# Minibinder substitutions against a SUKH-3 immunity protein

The target was the SUKH-3 immunity protein of a toxin-antitoxin system from Streptosporangiaceae.

Target sequence: MDHYCRLLDTAQWLEVGMSWTAIQSLAAPLSVADVAERLAGPEADIRMLDVREGPLYVPAVHIADCGSSIMLLDHVGEVVSWVPGLMDRLSEGARLWNVGWHVNGGNRLVYAVDGRVLVEVPALDRTAVYGAEPHALNHVLHLLPDPFTPLSKASAMAIIEMESGASLDLEWLEADQMAVILGHGE

Starting binder: MSKKEKRKKLKSYKPALKVHIKSFEHLIKLFEKNADDEESKEVLKSLKKNLESSKKFYDKVVEELKK

In silico complex, binder last:
């Protein structure tokens, strides 16, 4: 049974908005601190925040070291995709996978390598694939079902785990986790 | 989806939409403070549009839950 189908059925609050990113170094190790610096600049502020309710109080992106990759999770669903050039910066010297959505749309899967977005899959629609190298994910894109079904979101998350080794589970989501604060003193 | 299942989903969405909306408001404040070029201004415009859509959806969820 698909783990991410069960996760999304249980943690239905994720359907309101989510952006989940995995970053895997190509060669030189990347730490949580390195990724936090790429995300929020030098001397990035990392605090422990509740994953579900922490964003009520401060703009933040949750971050975790998954061993084979560093992952980012944001509740708004848009930080990584909306900050100009951020995916390029996050993927320097690395592979990056991102899946995101929010309640009013914007479903997408993105793959970037070494500062360049190679694949974009808007609507999680495997028949409408774009990017500088749109075939770079062909070995896994067949796992995406028809778009606009609950299975499509879960399948995209499963692809990220298969490719990066990053994972999400309910226990992690219901706890305080490290978070990078996206502003100063406000 | 049954009426009962739809209602349960909407009850889960309501508090999550409050978090989502507040988070958009925080992000908008951050961009307003720092937006000084055309790309940043376009991002800000899009964030505000999405915030308004999320507020409308929140209102619809609240109305449905009153029924």
């Amino acid at each position: 049974m698909d783990h991410y189908c069960r996760l999304l059925d249980t943690a239905q609050w994720l359907e309101v908005g989510m952006s989940w990113t995995a970053i895997q170094s190509l060669a030189a190790p990347l730490s949580v601190a390195d990724v936090a610096e790429r995300l929020a600049g030098p001397e990035a502020d990392i605090r422990m925040l509740d994953v579900r309710e922490g964003p009520l109080y401060v703009p933040a992106v949750h971050i975790a070291d998954c061993g084979s990759s560093i992952m980012l999770l944001d509740h708004v669903g848009e930080v990584v995709s909306w900050v100009p050039g951020l995916m390029d910066r996050l993927s320097e010297g690395a592979r990056l996978w991102n899946v995101g959505w929010h309640v009013n749309g914007g479903n997408r899967l993105v793959y970037a390598v070494d500062g360049r977005v190679l694949v974009e899959v808007p609507a999680l629609d495997r028949t409408a694939v774009y990017g500088a190298e749109p075939h770079a994910l062909n070995h896994v894109l067949h796992l995406l079902p028809d778009p606009f079904t609950p299975l499509s979101k879960a399948s995209a998350m499963a692809i990220i785990e298969m490719e990066s080794g990053a994972s999400l589970d309910l226990e992690w989501l219901e706890a305080d986790q490290m978070a990078v604060i996206l502003g100063h003193g406000e | 989806m049954s009426k009962k299942e739809k209602r349960k989903k909407l009850k889960s969405y309501k508090p999550a939409l409050k978090v989502h909306i507040k988070s958009f408001e925080h992000l908008i404040k951050l961009f307003e403070k720092n937006a000084d070029d055309e790309e940043s201004k376009e991002v800000l415009k899009s964030l505000k549009k999405n915030l308004e859509s999320s507020k409308k959806f929140y209102d619809k969820v609240v109305e449905e839950l009153k029924k």

All structures and binding outcomes here were predicted by computer, not measured.

## Variant 1

The binder substitution K to R at position 8 replaced a first-helix lysine that only grazed target Q12. It was predicted to tie with the running best, the starting binder. Arginine also just brushed Q12, suggesting a peripheral site.

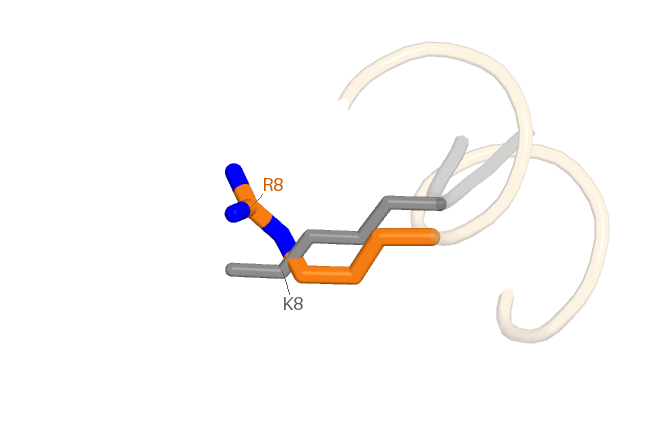
K to R at position 8, old side chain gray and new orange, with no target residue (otherwise blue) near enough to draw. Throughout, dashed lines are the polar contacts of just the one model drawn; a bond that most other predictions lack is treated as absent in the text.

## Variant 2

V to E at position 19 came with L to I at position 30. The valine had rested on target P55, L56 and H75, the leucine on L182 and G183. Predicted affinity fell far below the running best. No reliable bound arrangement emerged. Burying a charge at position 19 was a plausible cause, but neither substitution was tested alone.

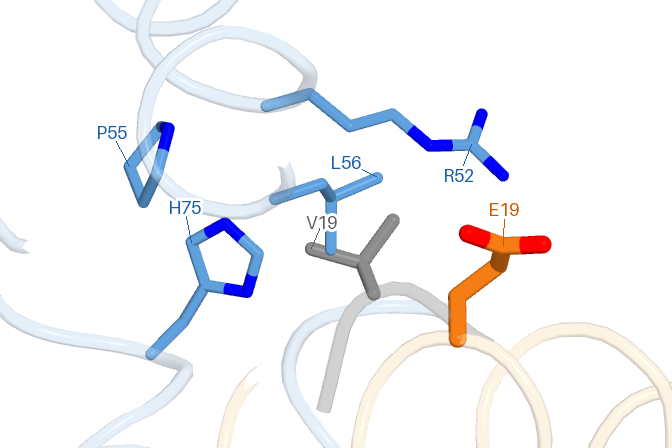
V to E at position 19, with target R52, P55, L56 and H75.

## Variant 3

L to W at position 17 accompanied H to L at position 20. Both old residues touched target V16, and the histidine also met V76. The computed binding call was a loss. Those contacts survived and tryptophan reached target V103, but binder K9 lost its salt bridge to target E15. Added bulk or the loss of histidine's polar ring may have been responsible.

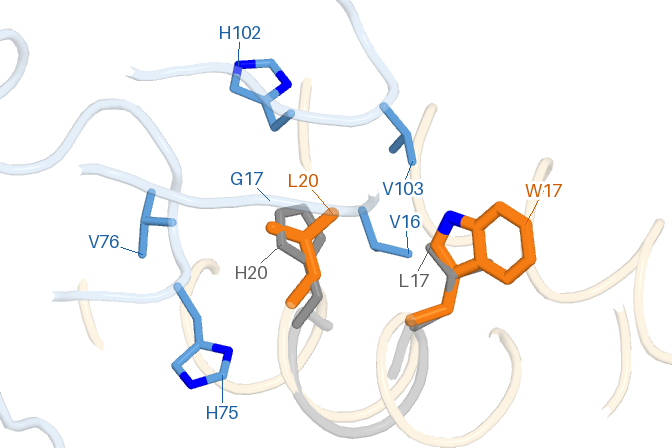
L to W at position 17 and H to L at position 20, with target V16, V76, H102 and V103.

## Variant 4

On the second helix, E to D at position 39 and S to R at position 46 replaced residues touching target P84 and W82, respectively. The pair was predicted to win on binding and became the running best. Both contacts persisted, while binder H20 gained target G17, H75 and a hydrogen bond to H102. Binder L47 and N50 left target W82. Arginine may have suited the nearby acidic target E78, though its contribution was not isolated.

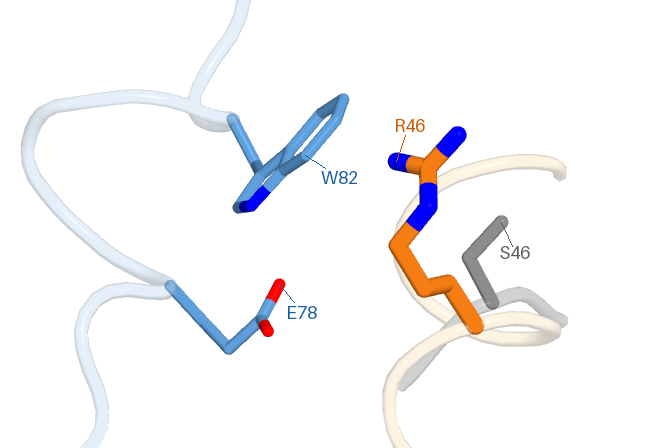
S to R at position 46, with target E78 and W82.

## Variant 5

S to Y at position 40 enlarged a residue that skimmed target P84. Modelled affinity stayed about level with the running best. Tyrosine settled against P84, but binder H20 lost its recently gained contacts, perhaps cancelling the benefit.

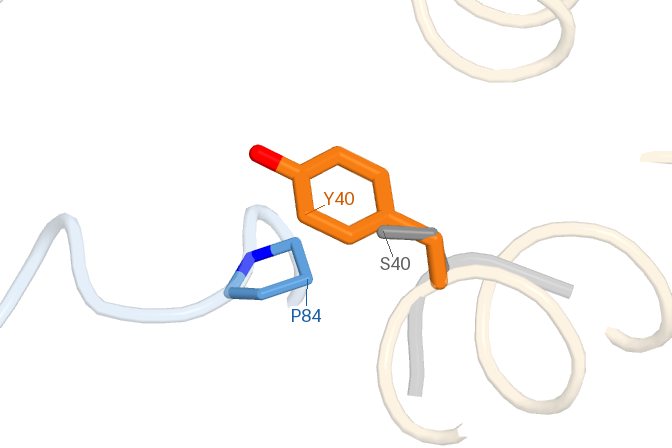
S to Y at position 40, with target P84.

## Variant 6

S to Q at position 54 replaced a serine hydrogen-bonded to target N104. The binding prediction was a large loss. Glutamine lost that bond and only brushed target H102, V103 and N104, while binder S12 lost its bond to the target W13 backbone. The longer side chain probably could not fit where serine did.

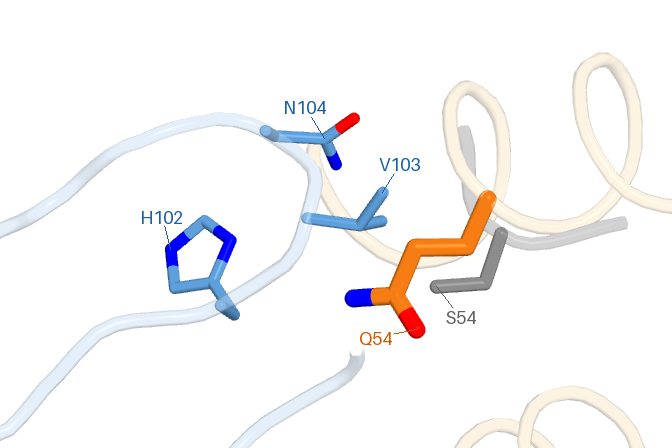
S to Q at position 54, with target H102, V103 and N104.

## Variant 7

L to M at position 17 altered a contact with target V16. Against the running best, it was predicted to lose. Methionine kept V16 and added V103, but binder H20 left target G17 and H75, and binder L27 left target V79. As with tryptophan, a longer reach may have disturbed neighboring packing.

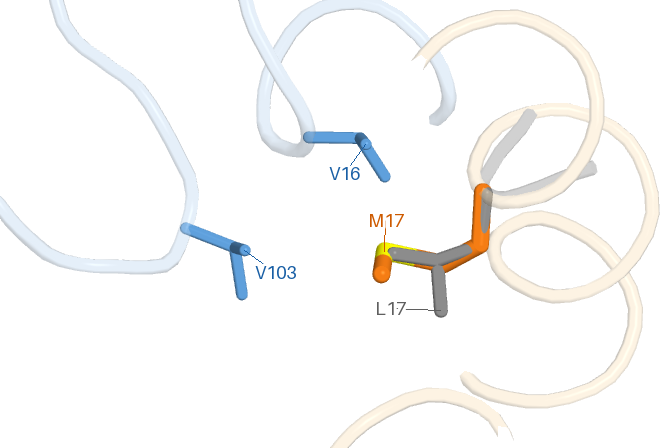
L to M at position 17, with target V16 and V103.

## Variant 8

N to S at position 50 came with F to Y at position 57. Asparagine had hydrogen-bonded to target E78 and, through backbone, N104, while phenylalanine lay against V103. Expected affinity was roughly unchanged. Serine lost those bonds and tyrosine retained V103. New packing elsewhere, including binder S53 against target N104, may have compensated.

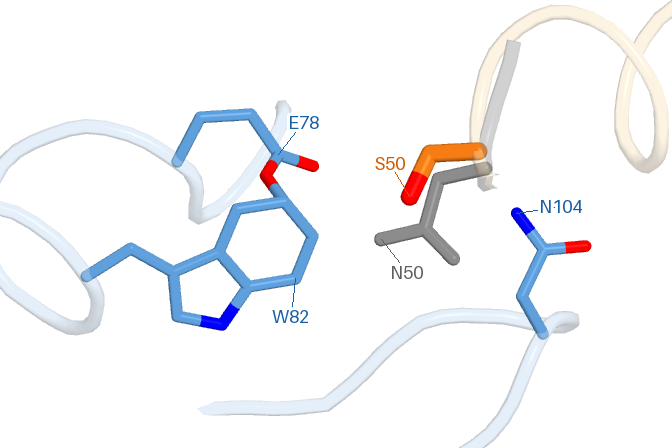
N to S at position 50, with target E78, W82 and N104.

## Variant 9

V to I at position 19 was paired with L to R at position 30. Valine had contacted target P55, L56 and H75, and leucine P59, L182 and G183. The computed call was weaker binding. Isoleucine traded target H75 for R52 and E53, while arginine left P59 and hydrogen-bonded to the L182 backbone. Either shift could have spoiled the fit.

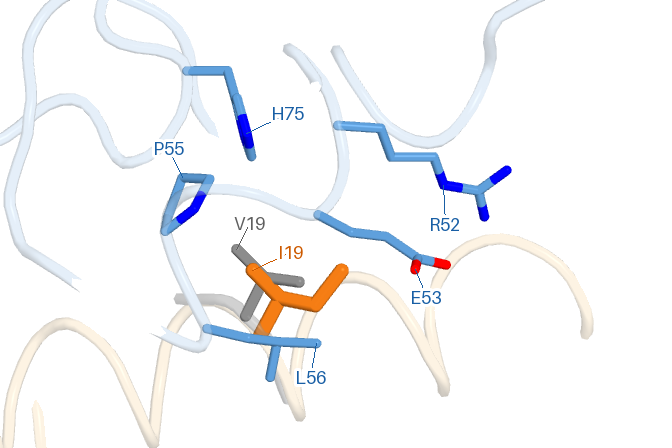
V to I at position 19, with target R52, E53, P55, L56 and H75.

## Variant 10

L to R at position 30, now alone, removed the leucine lying against target P59, L182 and G183. It was predicted to lose to the running best. Arginine only grazed L182 and G183, and binder H26 and L27 also lost contacts. This substitution was thus harmful by itself, probably because a charged side chain suited the nonpolar patch poorly.

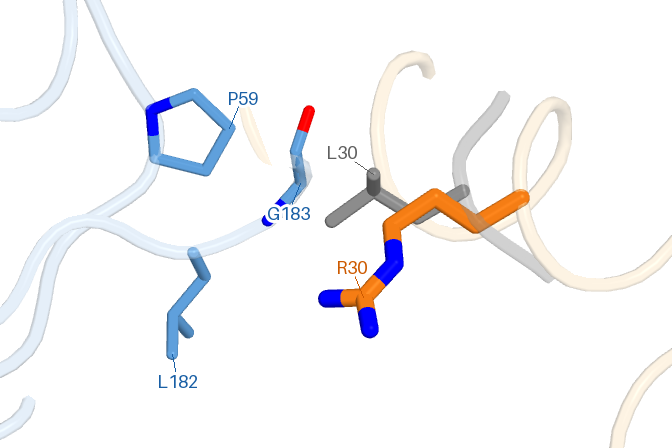
L to R at position 30, with target P59, L182 and G183.

## Variant 11

S to G at position 23 removed a side chain hydrogen-bonded to the target P55 backbone. Predicted affinity rose, and this variant became the running best. Glycine made little contact with target P55 and V76, but binder L27 gained target P59. Removing the side chain may have let the helix seat better, outweighing the lost bond.

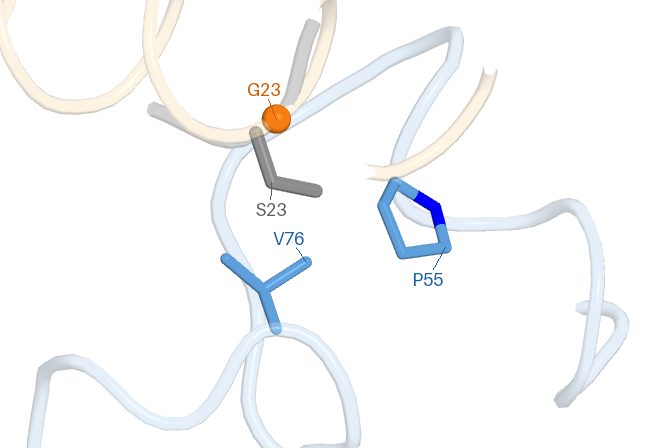
S to G at position 23, with target P55 and V76.

## Variant 12

L to F at position 47 and S to I at position 53 changed residues touching target E78 and N104, respectively. The modelled binding call was essentially no change. Phenylalanine left E78 and skimmed target G77, while isoleucine kept N104. Both sites appeared to tolerate extra bulk, at least together.

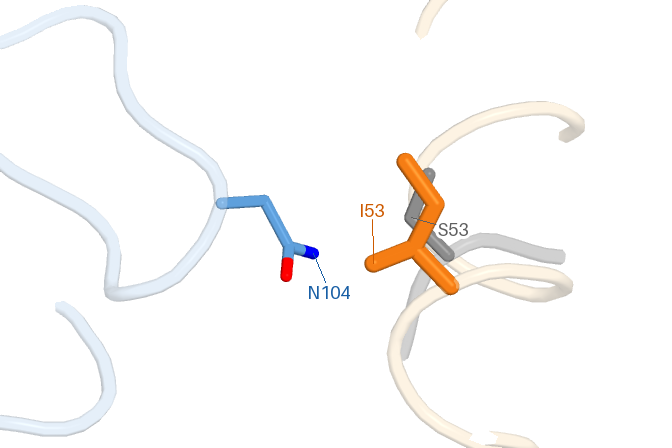
S to I at position 53, with target N104.

## Variant 13

S to F at position 12 accompanied F to L at position 31. Serine had hydrogen-bonded to the target W13 backbone, and phenylalanine had grazed V83. The pair was predicted to lose heavily. Binder F12 met target Q12 instead, L31 remained marginal, and binder H20 lost its hydrogen bonds to target H75. The contacts pointed toward position 12 without isolating it.

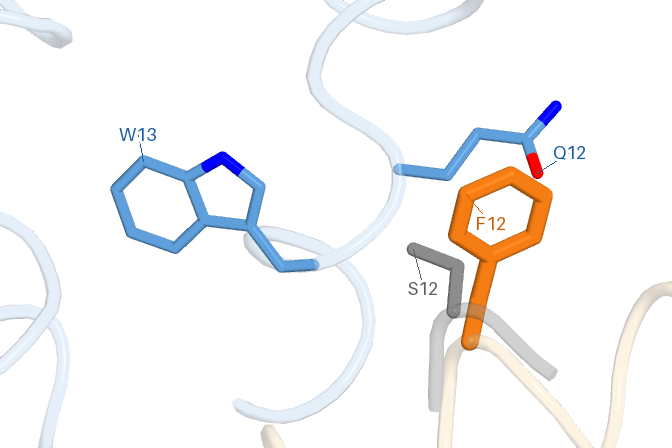
S to F at position 12, with target Q12 and W13.

## Variant 14

K to I at position 18 came with V to I at position 43. Lysine had brushed target L56, and valine had rested on V83 and P84. Computed affinity was near parity with the running best. Both isoleucines kept the same partners. Binder L27 left target V79 and binder R46 lost a salt bridge to target E78, so the contacts did not readily explain the tie.

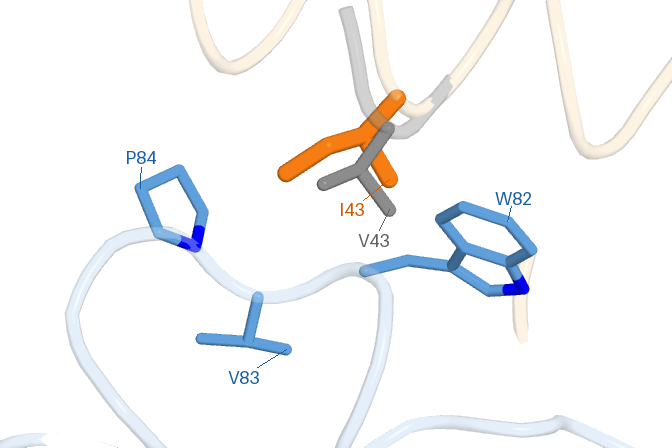
V to I at position 43, with target W82, V83 and P84.

## Variant 15

A to L at position 16 joined K to E at position 22. Alanine had sat against target W13 and V16, and lysine against L56. The binding prediction was a large loss, with no dependable placement of the binder. Leucine may have overfilled a tight site, although the charge reversal could also have contributed.

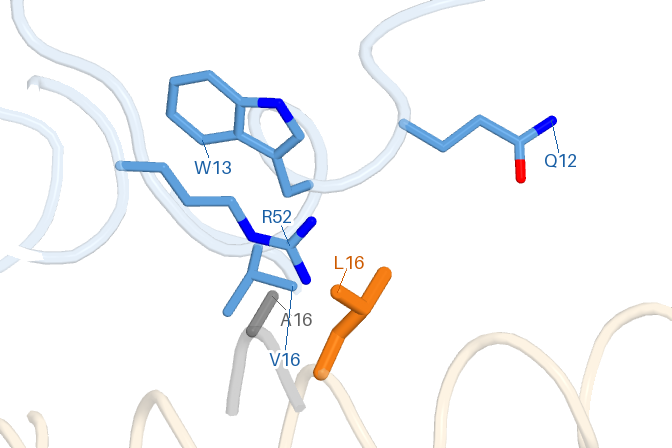
A to L at position 16, with target Q12, W13, V16 and R52.

## Variant 16

L to F at position 30 was combined with S to N at position 53. Leucine had touched target P59 and L182, and serine N104. The variant was predicted to tie with the running best. Phenylalanine covered target L182 and G183, while asparagine scarcely reached N104. Unlike arginine, another hydrophobic residue seemed acceptable at position 30.

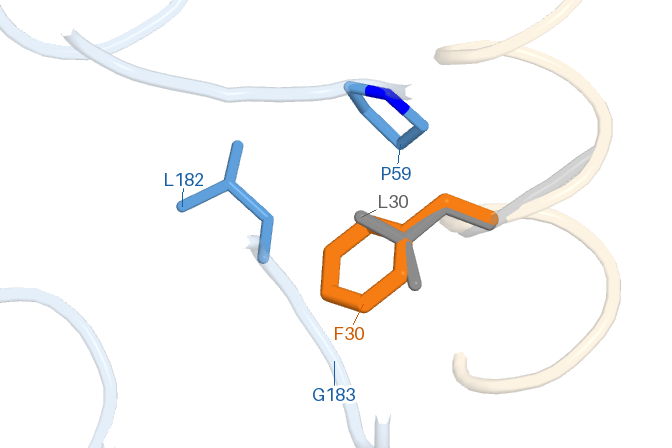
L to F at position 30, with target P59, L182 and G183.

## Variant 17

Y to F at position 13 came with E to S at position 32. Tyrosine had lain against target E15 and V16 and hydrogen-bonded to E15, while glutamate had no lasting target contact. Predicted affinity increased, making this the running best. Phenylalanine kept the packing without the bond, and serine stayed off the interface. Binder R46 and N50 gained packing with target E78 and N104, respectively. The second helix may have seated better, but neither substitution could be credited alone.

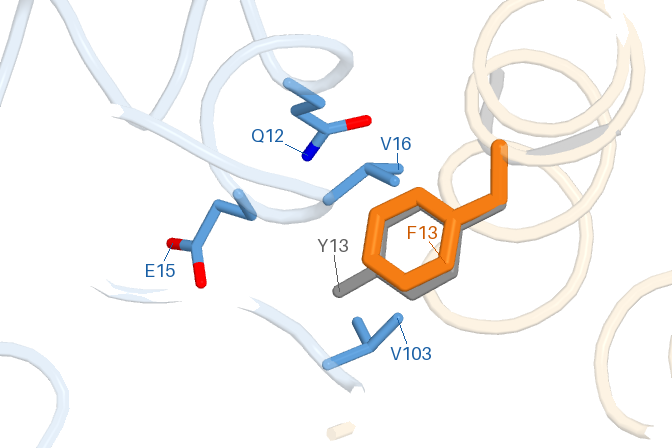
Y to F at position 13, with target Q12, E15, V16 and V103.

## The best design and what the target favored

Variant 17 was the overall best, with predicted binding far better than the start. It carried E to D at position 39, S to R at position 46, S to G at position 23, Y to F at position 13 and E to S at position 32.

Final binder: MSKKEKRKKLKSFKPALKVHIKGFEHLIKLFSKNADDEDSKEVLKRLKKNLESSKKFYDKVVEELKK

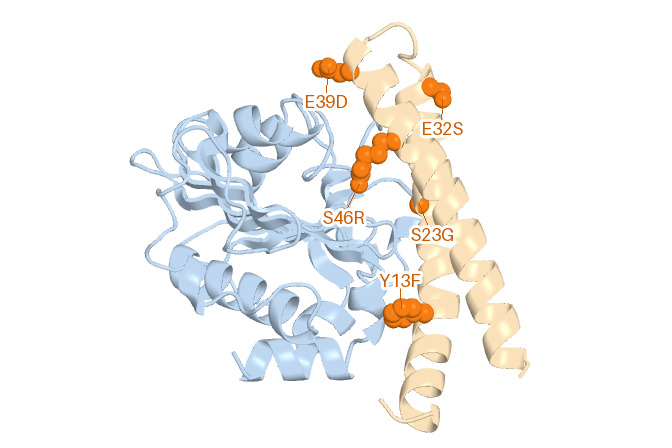
The final complex, target pale blue and binder pale orange, with side chains that differ from the start as orange spheres.

On the binder's first helix, the predictions favored small residues at close approaches: S12 bonding to the target W13 backbone, A16 against target W13 and V16, and G23 beside target P55. They favored hydrophobic F13 and L17 on target V16, V19 on target P55 and L56, and leucine or phenylalanine at position 30 near target L182. Binder H20 supplied hydrogen bonds to target H75 and H102, and several losing variants disturbed its contacts.

On the second helix, the favored design used basic R46 and polar N50 against target E78, short polar S54 bonding to target N104, and aromatic F57 on target V103.

The predictions argued directly against methionine at binder position 17, arginine at 30 and glutamine at 54. Less certainly, because the evidence came from paired substitutions, they also argued against bulk at 12 or 16 and charge at 19.